A tryptophan, the second of an adjacent pair in a loop, was the most distinctive residue at this site on the target, flavodoxin. Its broad indole ring lay in a region that also held tyrosines, threonines and several basic side chains.

Target sequence: MAKVLIAYYSRKGQNYWNGSIKNLAKGNTEVVAEMIQKAVGGDLFEIETVKEYPVDYTECTEVAKEELRAKARPELKAYPESMDEYDVIFLGYPCWWGTMPMGVYTFLEHFNFSGKKIVPFCTHEGSRMGGSVNQIKKTAPGAVVPEGLPVHGAEAAEAEDEVAAWAKKSLSAEAGEAGFIKRTLHLG

Starting minibinder, 91 residues: MTKKEKATKLLEELEEKYPNLMVNINDGEEEDEPVIFDIGYFPNPDIQLFNIKFIVSKKGETAIESSLDEEKSSEETKKLYEKVISLLEKI

Backbone model:
């Protein structure tokens, strides 16, 4: 059995939602992360930055843009004690400015993911994965990074069956080296 | 200047002038992989109205791949989309 980590960054409160700002008691990425855990088990870990983003949505978007352009690595409140026991990491984030929030880069740079499988899931309102999968590959060299799952944020609460099926399928394909199975074809 | 250097300079100037443009540069890991300039237009971080990929091979050949949400884009946004493509075509 692969040991699974579900690591995610999520913004609650003011979020863009179907053309307006909606005040969310729970962020869409957290909703999806909990659905993954329900489907396949594993340890949940919330990625949290020491410096909180502004409550105001517009202000938050400007801070996020400044971080992206500066290639900032915001300090995180905590990390898992070890990555060694995990073979598969589900990595969740909202799509911000076509990529993942900078705190997710901080998280990825803290550990060596070589030989592990990082399975991304991204909440969005139209950008899908953006360029985030390529950025994960660059930031966590040596990891196997499949395409991942884009989840429309306004539809996240209704996505449980899709998320569960996807999460289970992602585990059956195992981590790259460890999960690679060579099949012999019968040639008559 | 190389085409990569020209594009870098142009896109830095455009990002400064147009705050809703975001440029990500994906330099290929392998020697034979192209450099891809991924240019997105975001009225906010959750909505991309257009995307332009400017692809520069290691031999200096170029290509443009793009998309535009015509229904949601203002005339000003459409003009910017065409402007960026036109400028990249001249590189």
């Amino acid at each position: 059995m692969a040991k699974v980590l579900i690591a995610y960054y999520s913004r609650k409160g003011q979020n863009y939602w179907n053309g307006s700002i909606k005040n969310l008691a729970k962020g869409n990425t957290e909703v999806v992360a909990e659905m993954i855990q329900k489907a396949v088990g594993g340890d949940l870990f919330e990625i949290e930055t020491v410096k909180e983003y502004p409550v105001d949505y517009t202000e938050c978007t400007e801070v996020a843009k400044e971080e992206l352009r500066a290639k900032a690595r915001p300090e995180l409140k905590a990390y898992p004690e070890s990555m060694d026991e995990y073979d598969v990491i589900f990595l969740g984030y909202p799509c911000w400015w076509g990529t993942m929030p900078m705190g997710v880069y901080t998280f990825l740079e803290h550990f060596n993911f070589s030989g592990k499988k990082i399975v991304p899931f991204c909440t969005h309102e139209g950008s899908r994965m953006g360029g985030s999968v390529n950025q994960i590959k660059k930031t966590a060299p040596g990891a196997v990074v499949p395409e991942g799952l884009p989840v429309h944020g306004a539809e996240a609460a209704e996505a449980e069956d899709e998320v569960a099926a996807w999460a289970k399928k992602s585990l059956s394909a195992e981590a790259g080296e460890a999960g690679f199975i060579k099949r012999t074809l019968h040639l008559g | 200047m190389t085409k990569k250097e020209k594009a870098t300079k142009l896109l830095e100037e455009l990002e400064e002038k147009y705050p809703n443009l975001m440029v990500n540069i994906n330099d290929g890991e392998e020697e034979d992989e192209p450099v891809i300039f991924d240019i997105g237009y975001f009225p906010n971080p959750d909505i991309q109205l257009f995307n332009i990929k400017f692809i520069v091979s290691k031999k200096g050949e170029t290509a443009i791949e793009s998309s535009l949400d015509e229904e949601k884009s203002s005339e000003e946004t459409k003009k910017l989309y065409e402007k960026v493509i036109s400028l990249l075509e001249k590189i």

All structures and outcomes here were computed predictions, and none was measured in an experiment. The starting design could not be placed on the target with confidence. Each step made substitutions in the best design so far, called the parent.

## Step 1: E29D+F42K

The bottom line on E29D+F42K was poorer predicted binding. The pair shortened an acidic side chain in a binder loop and replaced an aromatic ring on strand 2 with a charged lysine. Neither parent nor variant had a reliable placement, so contacts could not explain the decline. The starting design remained the parent.

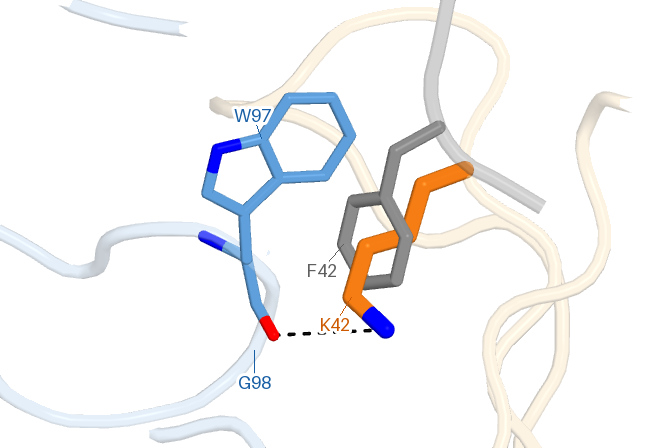
F42K near target Trp97 and Gly98, with the old side chain in gray, the new one in orange and target residues in blue. These views use one predicted model apiece and draw its polar contacts as dashes; some don't hold up in repeat predictions, and the text doesn't count them.

## Step 2: P45M

Following P45M, the modelled complex was far more stable. The binder now took up a defined position, with its loop residue Met45 lying against target Thr61, Trp96 and Trp97 and making a backbone-to-backbone hydrogen bond with Trp97. Methionine's long, flexible, nonpolar side chain probably suited the surface around the indole rings, and removing proline may also have freed the loop. This variant became the parent.

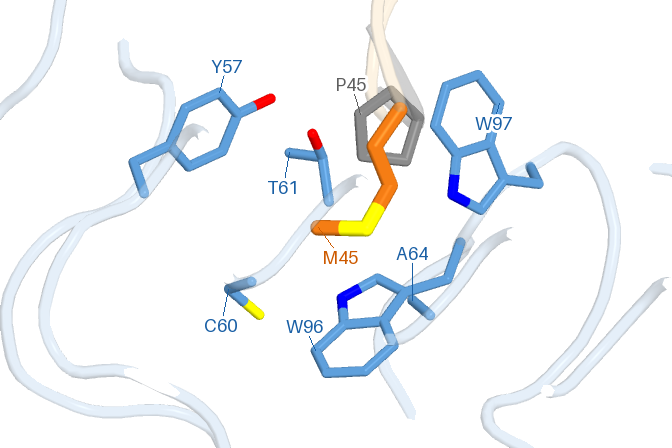
P45M with target Tyr57, Thr61, Trp96 and Trp97.

## Step 3: I25M+M45I

The I25M+M45I variant was expected to bind far more weakly than the parent. Binder Ile25, on strand 1, had hydrogen-bonded through its backbone to target Lys138, while binder Met45 had rested on the tryptophan pair. Afterwards, no dependable binding mode remained. A shorter, branched isoleucine may have fitted poorly at position 45, but either substitution could have contributed. Both were dropped.

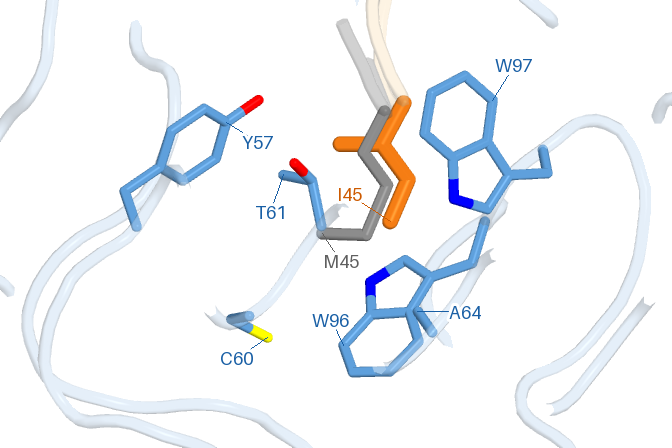
M45I with target Tyr57, Thr61, Trp96 and Trp97.

## Step 4: N44S+D46L

N44S+D46L lowered the binder's predicted affinity. On binder strand 2, Asn44 had leaned on target Tyr16, whereas serine only grazed target Trp97. In the following loop, Asp46 had contacted target Tyr16 and Tyr57, hydrogen-bonding to the latter. Leucine instead lay against target Glu125, with backbone hydrogen bonds to Glu125, Gly126 and Ser127, and binder Met45 gained contact with target Tyr57. The new interactions apparently did not repay those lost, and the parent was kept.

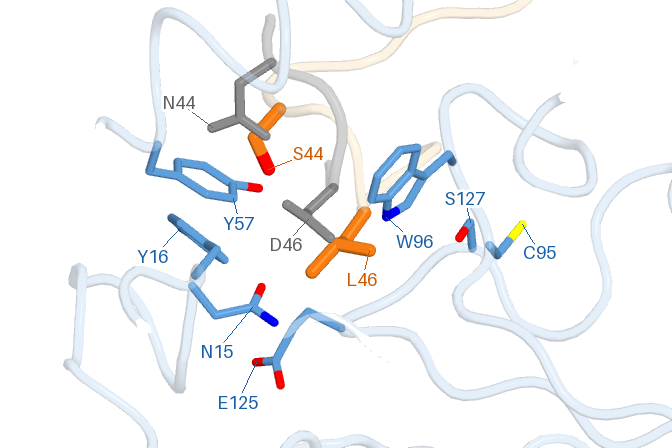
N44S+D46L with target Tyr16, Tyr57, Glu125 and Ser127.

## Step 5: M45P+I47A

Set against the parent, M45P+I47A was a far weaker binder in the predictions. It removed both the methionine that met the target's tryptophans and Ile47 on binder strand 3, which had touched target Tyr16. Like the starting design, which also had Pro45, the variant found no convincing placement. The alanine's share in this could not be separated, and neither substitution was retained.

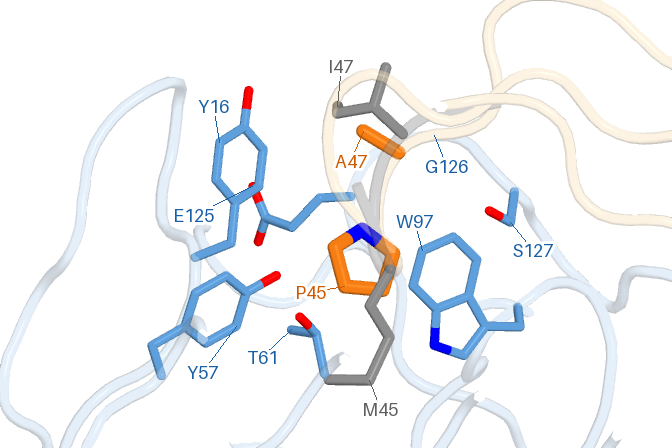
M45P+I47A with target Tyr16, Tyr57, Thr61 and Trp97.

## Step 6: E29F+F42D

For E29F+F42D, the computed result was poorer binding. At binder loop position 29, phenylalanine settled against target Pro141, which glutamate had only brushed. On strand 2, binder Phe42 had covered target Trp97 and Gly98, but aspartate reached only Trp97. Trading a ring for a charge beside the indole plausibly cost more than the proline contact returned, though the two were not tested apart. The parent stood.

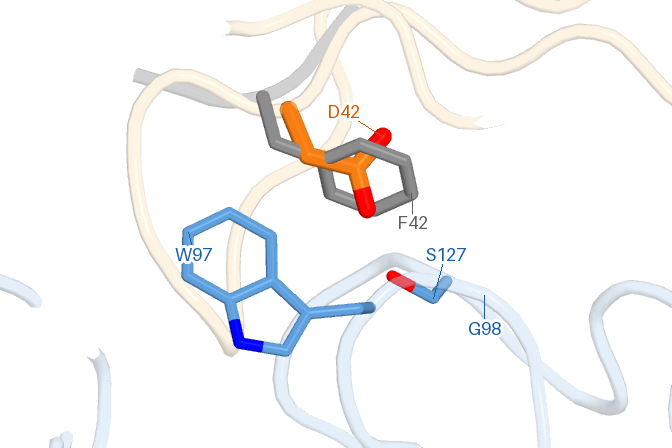
F42D with target Trp97, Gly98 and Ser127.

## Step 7: I47V

After I47V, the predicted complex was about equally stable. Valine, one carbon smaller but still branched and nonpolar, preserved the contact between binder strand 3 and target Tyr16. That contact seemed not to need isoleucine's full length. With no clear gain, Ile47 stayed.

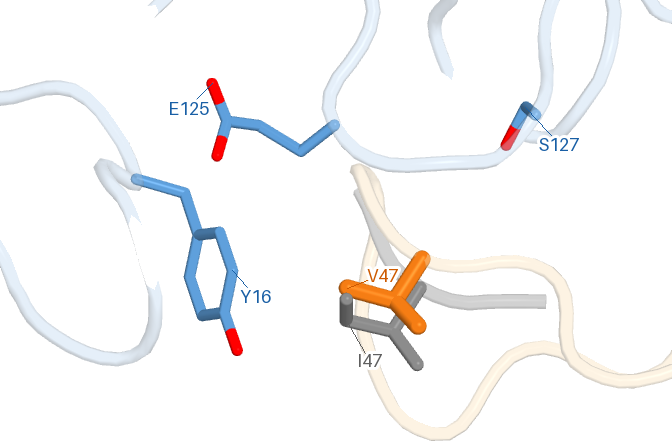
I47V with target Tyr16, Glu125 and Ser127.

## Step 8: N24F+I36E

The N24F+I36E variant was expected to bind more strongly than the parent. On strand 1, binder Asn24 had scarcely reached target Thr99 and Gln135, while phenylalanine packed against both and against target Leu68. Binder position 36, on strand 2, only skimmed target Asn134 before and after. Binder Asn20 also gained a hydrogen bond to target Lys65. The ring's fuller packing was the likeliest explanation, although no variant isolated it. Both substitutions were carried forward.

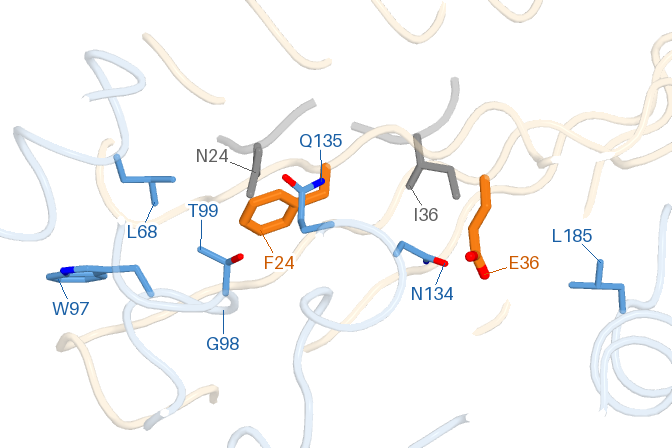
N24F+I36E with target Leu68, Thr99, Asn134 and Gln135.

## Step 9: F24Y

The effect of F24Y was to lower computed affinity. Tyrosine kept the ring's contacts with target Leu68, Thr99 and Gln135 and added a hydrogen bond to the backbone of target Trp97. Next door, however, the backbone of binder Ile25 lost its bond to target Lys138. Accommodating the hydroxyl may have nudged strand 1, or stripping water from it may have cost more than the new bond gave. Phe24 was kept.

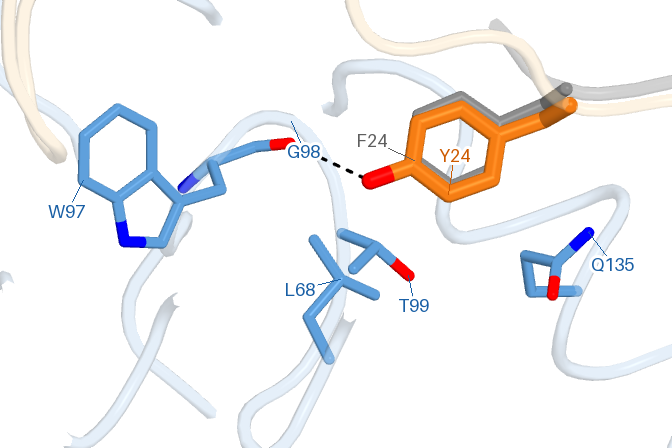
F24Y with target Leu68, Trp97, Thr99 and Gln135.

## Step 10: D69N

Compared with the parent, D69N was predicted to be a roughly equivalent binder. This binder loop position made no lasting contact with the target as either aspartate or asparagine, which probably explained why removing its charge mattered little. The substitution was not adopted.

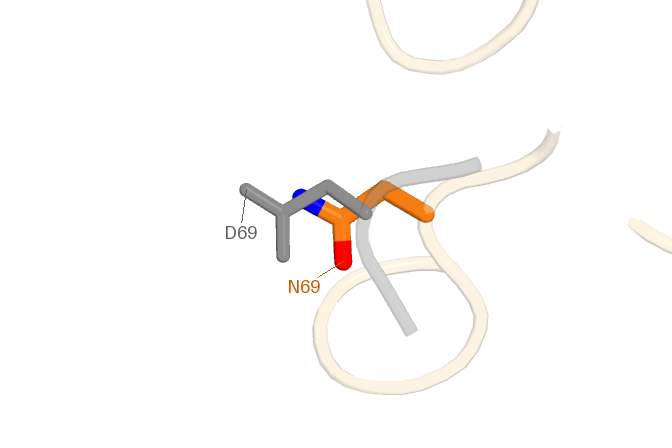
D69N, with no target residue close enough to be drawn.

## Step 11: I47A

I47A came down to poorer predicted binding. In this parent, binder Ile47 had lain against target Tyr16 and Glu125, and alanine made only glancing contact with those residues and Ser127. Binder Met22 also lost its packing against target Lys65. New contacts from binder Asn44 to target Tyr16, and between the backbones of binder Asp46 and target Glu125, did not compensate. Given valine's earlier tolerance, position 47 appeared to need more nonpolar bulk than a methyl group. Isoleucine remained.

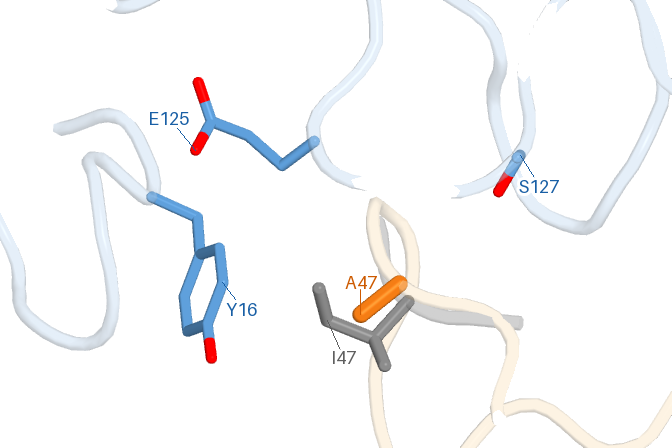
I47A with target Tyr16, Glu125 and Ser127.

## Step 12: P43K

Following P43K, the computed complex was more stable. Neither proline nor lysine at this strand 2 position touched the target consistently. Elsewhere, binder Asn20 gained packing against target Trp97, and the backbone of binder Pro19 lost a hydrogen bond to target Lys65. Direct contacts did not explain the gain, though removing proline may have relaxed the backbone between binder Phe42 and Met45. The variant became the parent.

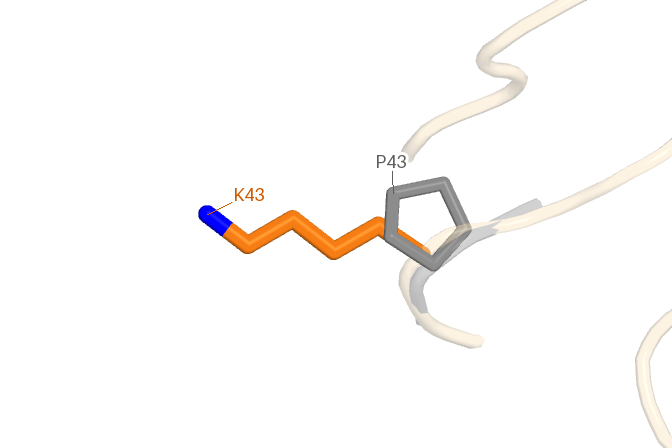
P43K, with no target residue near enough to be shown.

## Step 13: Y81S

The Y81S variant was expected to bind about on par with the parent. Position 81, on binder helix 2, had no persistent target contact with either side chain, so the large ring seemed to add little to the interface. The parent was unchanged.

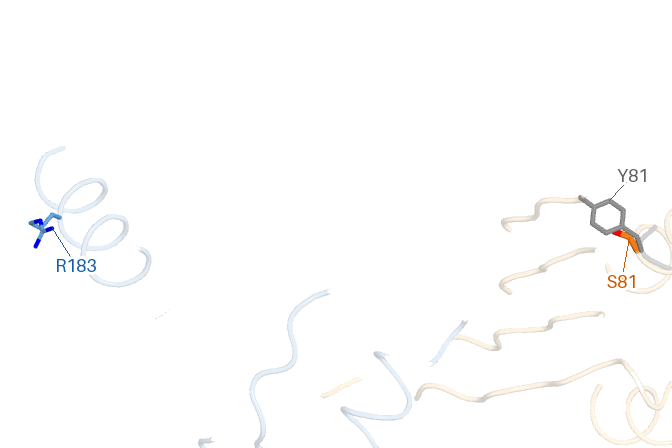
Y81S with target Arg183.

## Step 14: E65G+Y81R

E65G+Y81R left predicted affinity essentially unchanged. The pair removed a negative charge from binder strand 4 and put a positive one on helix 2. Neither position engaged the target steadily before or after, consistent with the lack of effect. Neither substitution was carried forward.

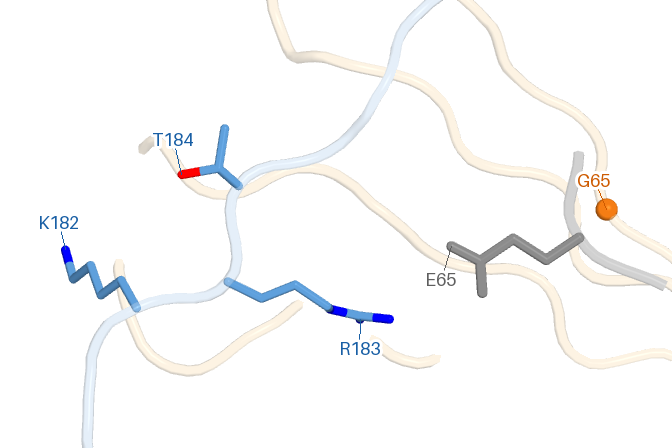
E65G with target Lys182, Arg183 and Thr184.

## Step 15: E15M+P19L

Set against the parent, E15M+P19L was a stronger binder as modelled. Binder positions 15, on helix 1, and 19, in the following loop, both kept their backbone hydrogen bonds to target Arg69. The binder shifted, however: its Tyr18 and Leu21 lost backbone bonds to that arginine, while its Asn44 and Met45 gained packing against target Tyr57, with Asn44 also hydrogen-bonding to it. The benefit may have come from this reseating and could not be assigned to either substitution alone. Both entered the parent.

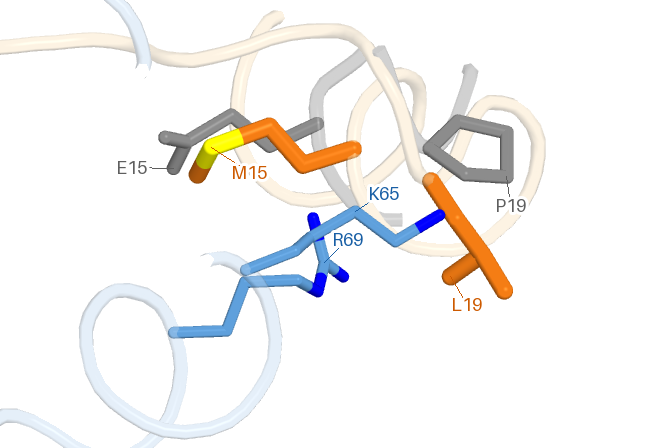
E15M+P19L with target Lys65 and Arg69.

## Step 16: F24E+M45P

The bottom line on F24E+M45P was far poorer predicted binding. Binder Glu24 hydrogen-bonded to target Gln135 but gave up the ring's contacts with target Leu68 and Thr99. Binder Pro45 still met the tryptophans and target Thr61, yet lost target Tyr57, Cys60 and the backbone bond to Thr61. Binder Asn44 and Asp46 also stopped packing against that tyrosine. Scattered gains, including a hydrogen bond from binder Asn26 to target Gln135, apparently could not replace the lost packing. The pair was discarded.

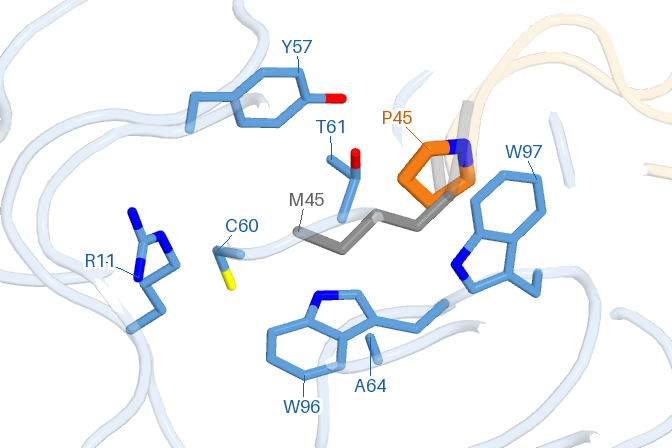
M45P with target Tyr57, Cys60, Thr61, Trp96 and Trp97.

## Step 17: N20W+I25W

After N20W+I25W, the modelled complex was far less stable. At binder loop position 20, tryptophan still touched target Trp97 but lacked asparagine's hydrogen bond to target Lys65. Binder position 25 kept its backbone bond to target Lys138, while binder Met22 lost contact with target Arg69. Other contacts appeared, including a salt bridge from binder Asp27 to target Lys138, so the contacts did not readily explain so large a drop. The bulky rings may have strained the fold or the fit. Neither was kept.

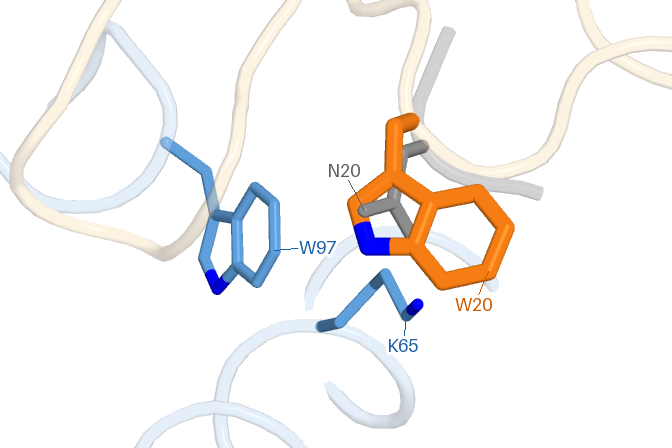
N20W with target Lys65 and Trp97.

## Step 18: L19K

The L19K variant was expected to bind about as well as the parent. The hydrogen bond from binder position 19 to target Arg69 survived, presumably because it used the backbone. Lysine brought a positive charge close to that arginine, while binder Leu21 regained its backbone bond to it. These effects may have been small or may have cancelled, and Leu19 stayed.

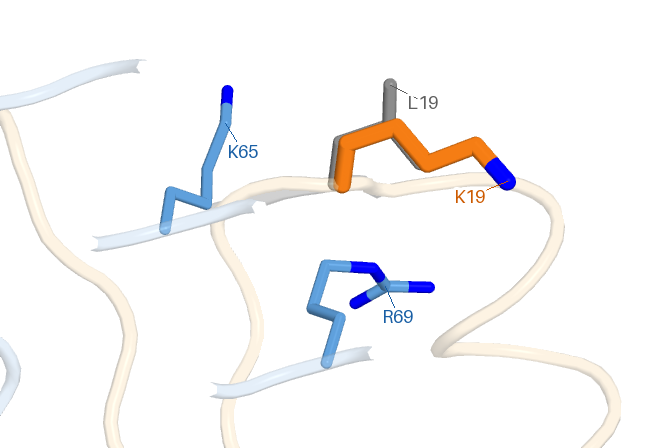
L19K with target Lys65 and Arg69.

## The resulting design

The best design overall carried E15M+P19L+N24F+I36E+P43K+P45M. It had a confidently modelled interface and was predicted to bind far better than the starting design.

Final sequence: MTKKEKATKLLEELMEKYLNLMVFINDGEEEDEPVEFDIGYFKNMDIQLFNIKFIVSKKGETAIESSLDEEKSSEETKKLYEKVISLLEKI

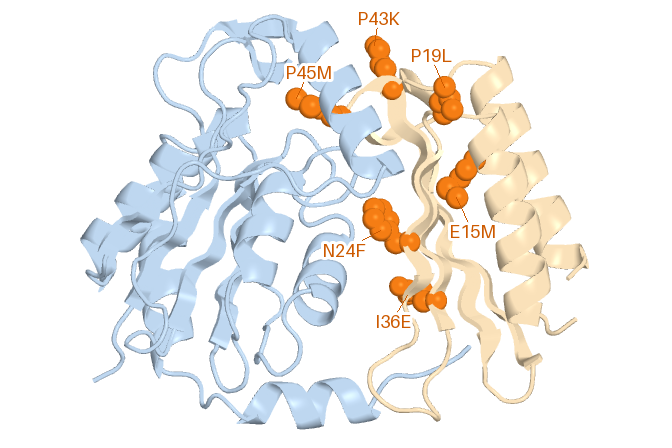
The whole final complex, with the target in pale blue, the binder in pale orange and side chains that differ from the start as orange spheres.

## What the target wanted from a binder

The predictions favored nonpolar packing around target Trp96 and Trp97. Methionine at binder position 45 was central, reaching both rings as well as target Tyr57, Cys60 and Thr61, while binder Met22 and Phe42 added contact with Trp97. Binder position 24 did best with phenylalanine against target Leu68, Thr99 and Gln135. Position 47 suited a branched nonpolar side chain, isoleucine or valine, against target Tyr16.

Polar contacts surrounded this core in the favored design. Binder Asn44 and Asp46 hydrogen-bonded to target Tyr57, and binder Asn20 to target Lys65. The binder's backbone held target Arg69 through positions 15 and 19, and target Lys138 through position 25. Lysine was preferred over proline at binder position 43 despite making no steady contact.

The predictions disfavored proline at binder position 45, tyrosine at 24 and alanine at 47. Paired substitutions also argued, less directly, against acidic residues at 24 or 42, isoleucine at 45, serine and leucine at 44 and 46, and tryptophans at 20 and 25. Several weaker predicted binders gained hydrogen bonds, so a new bond was a poor guide when it came at the expense of existing contacts.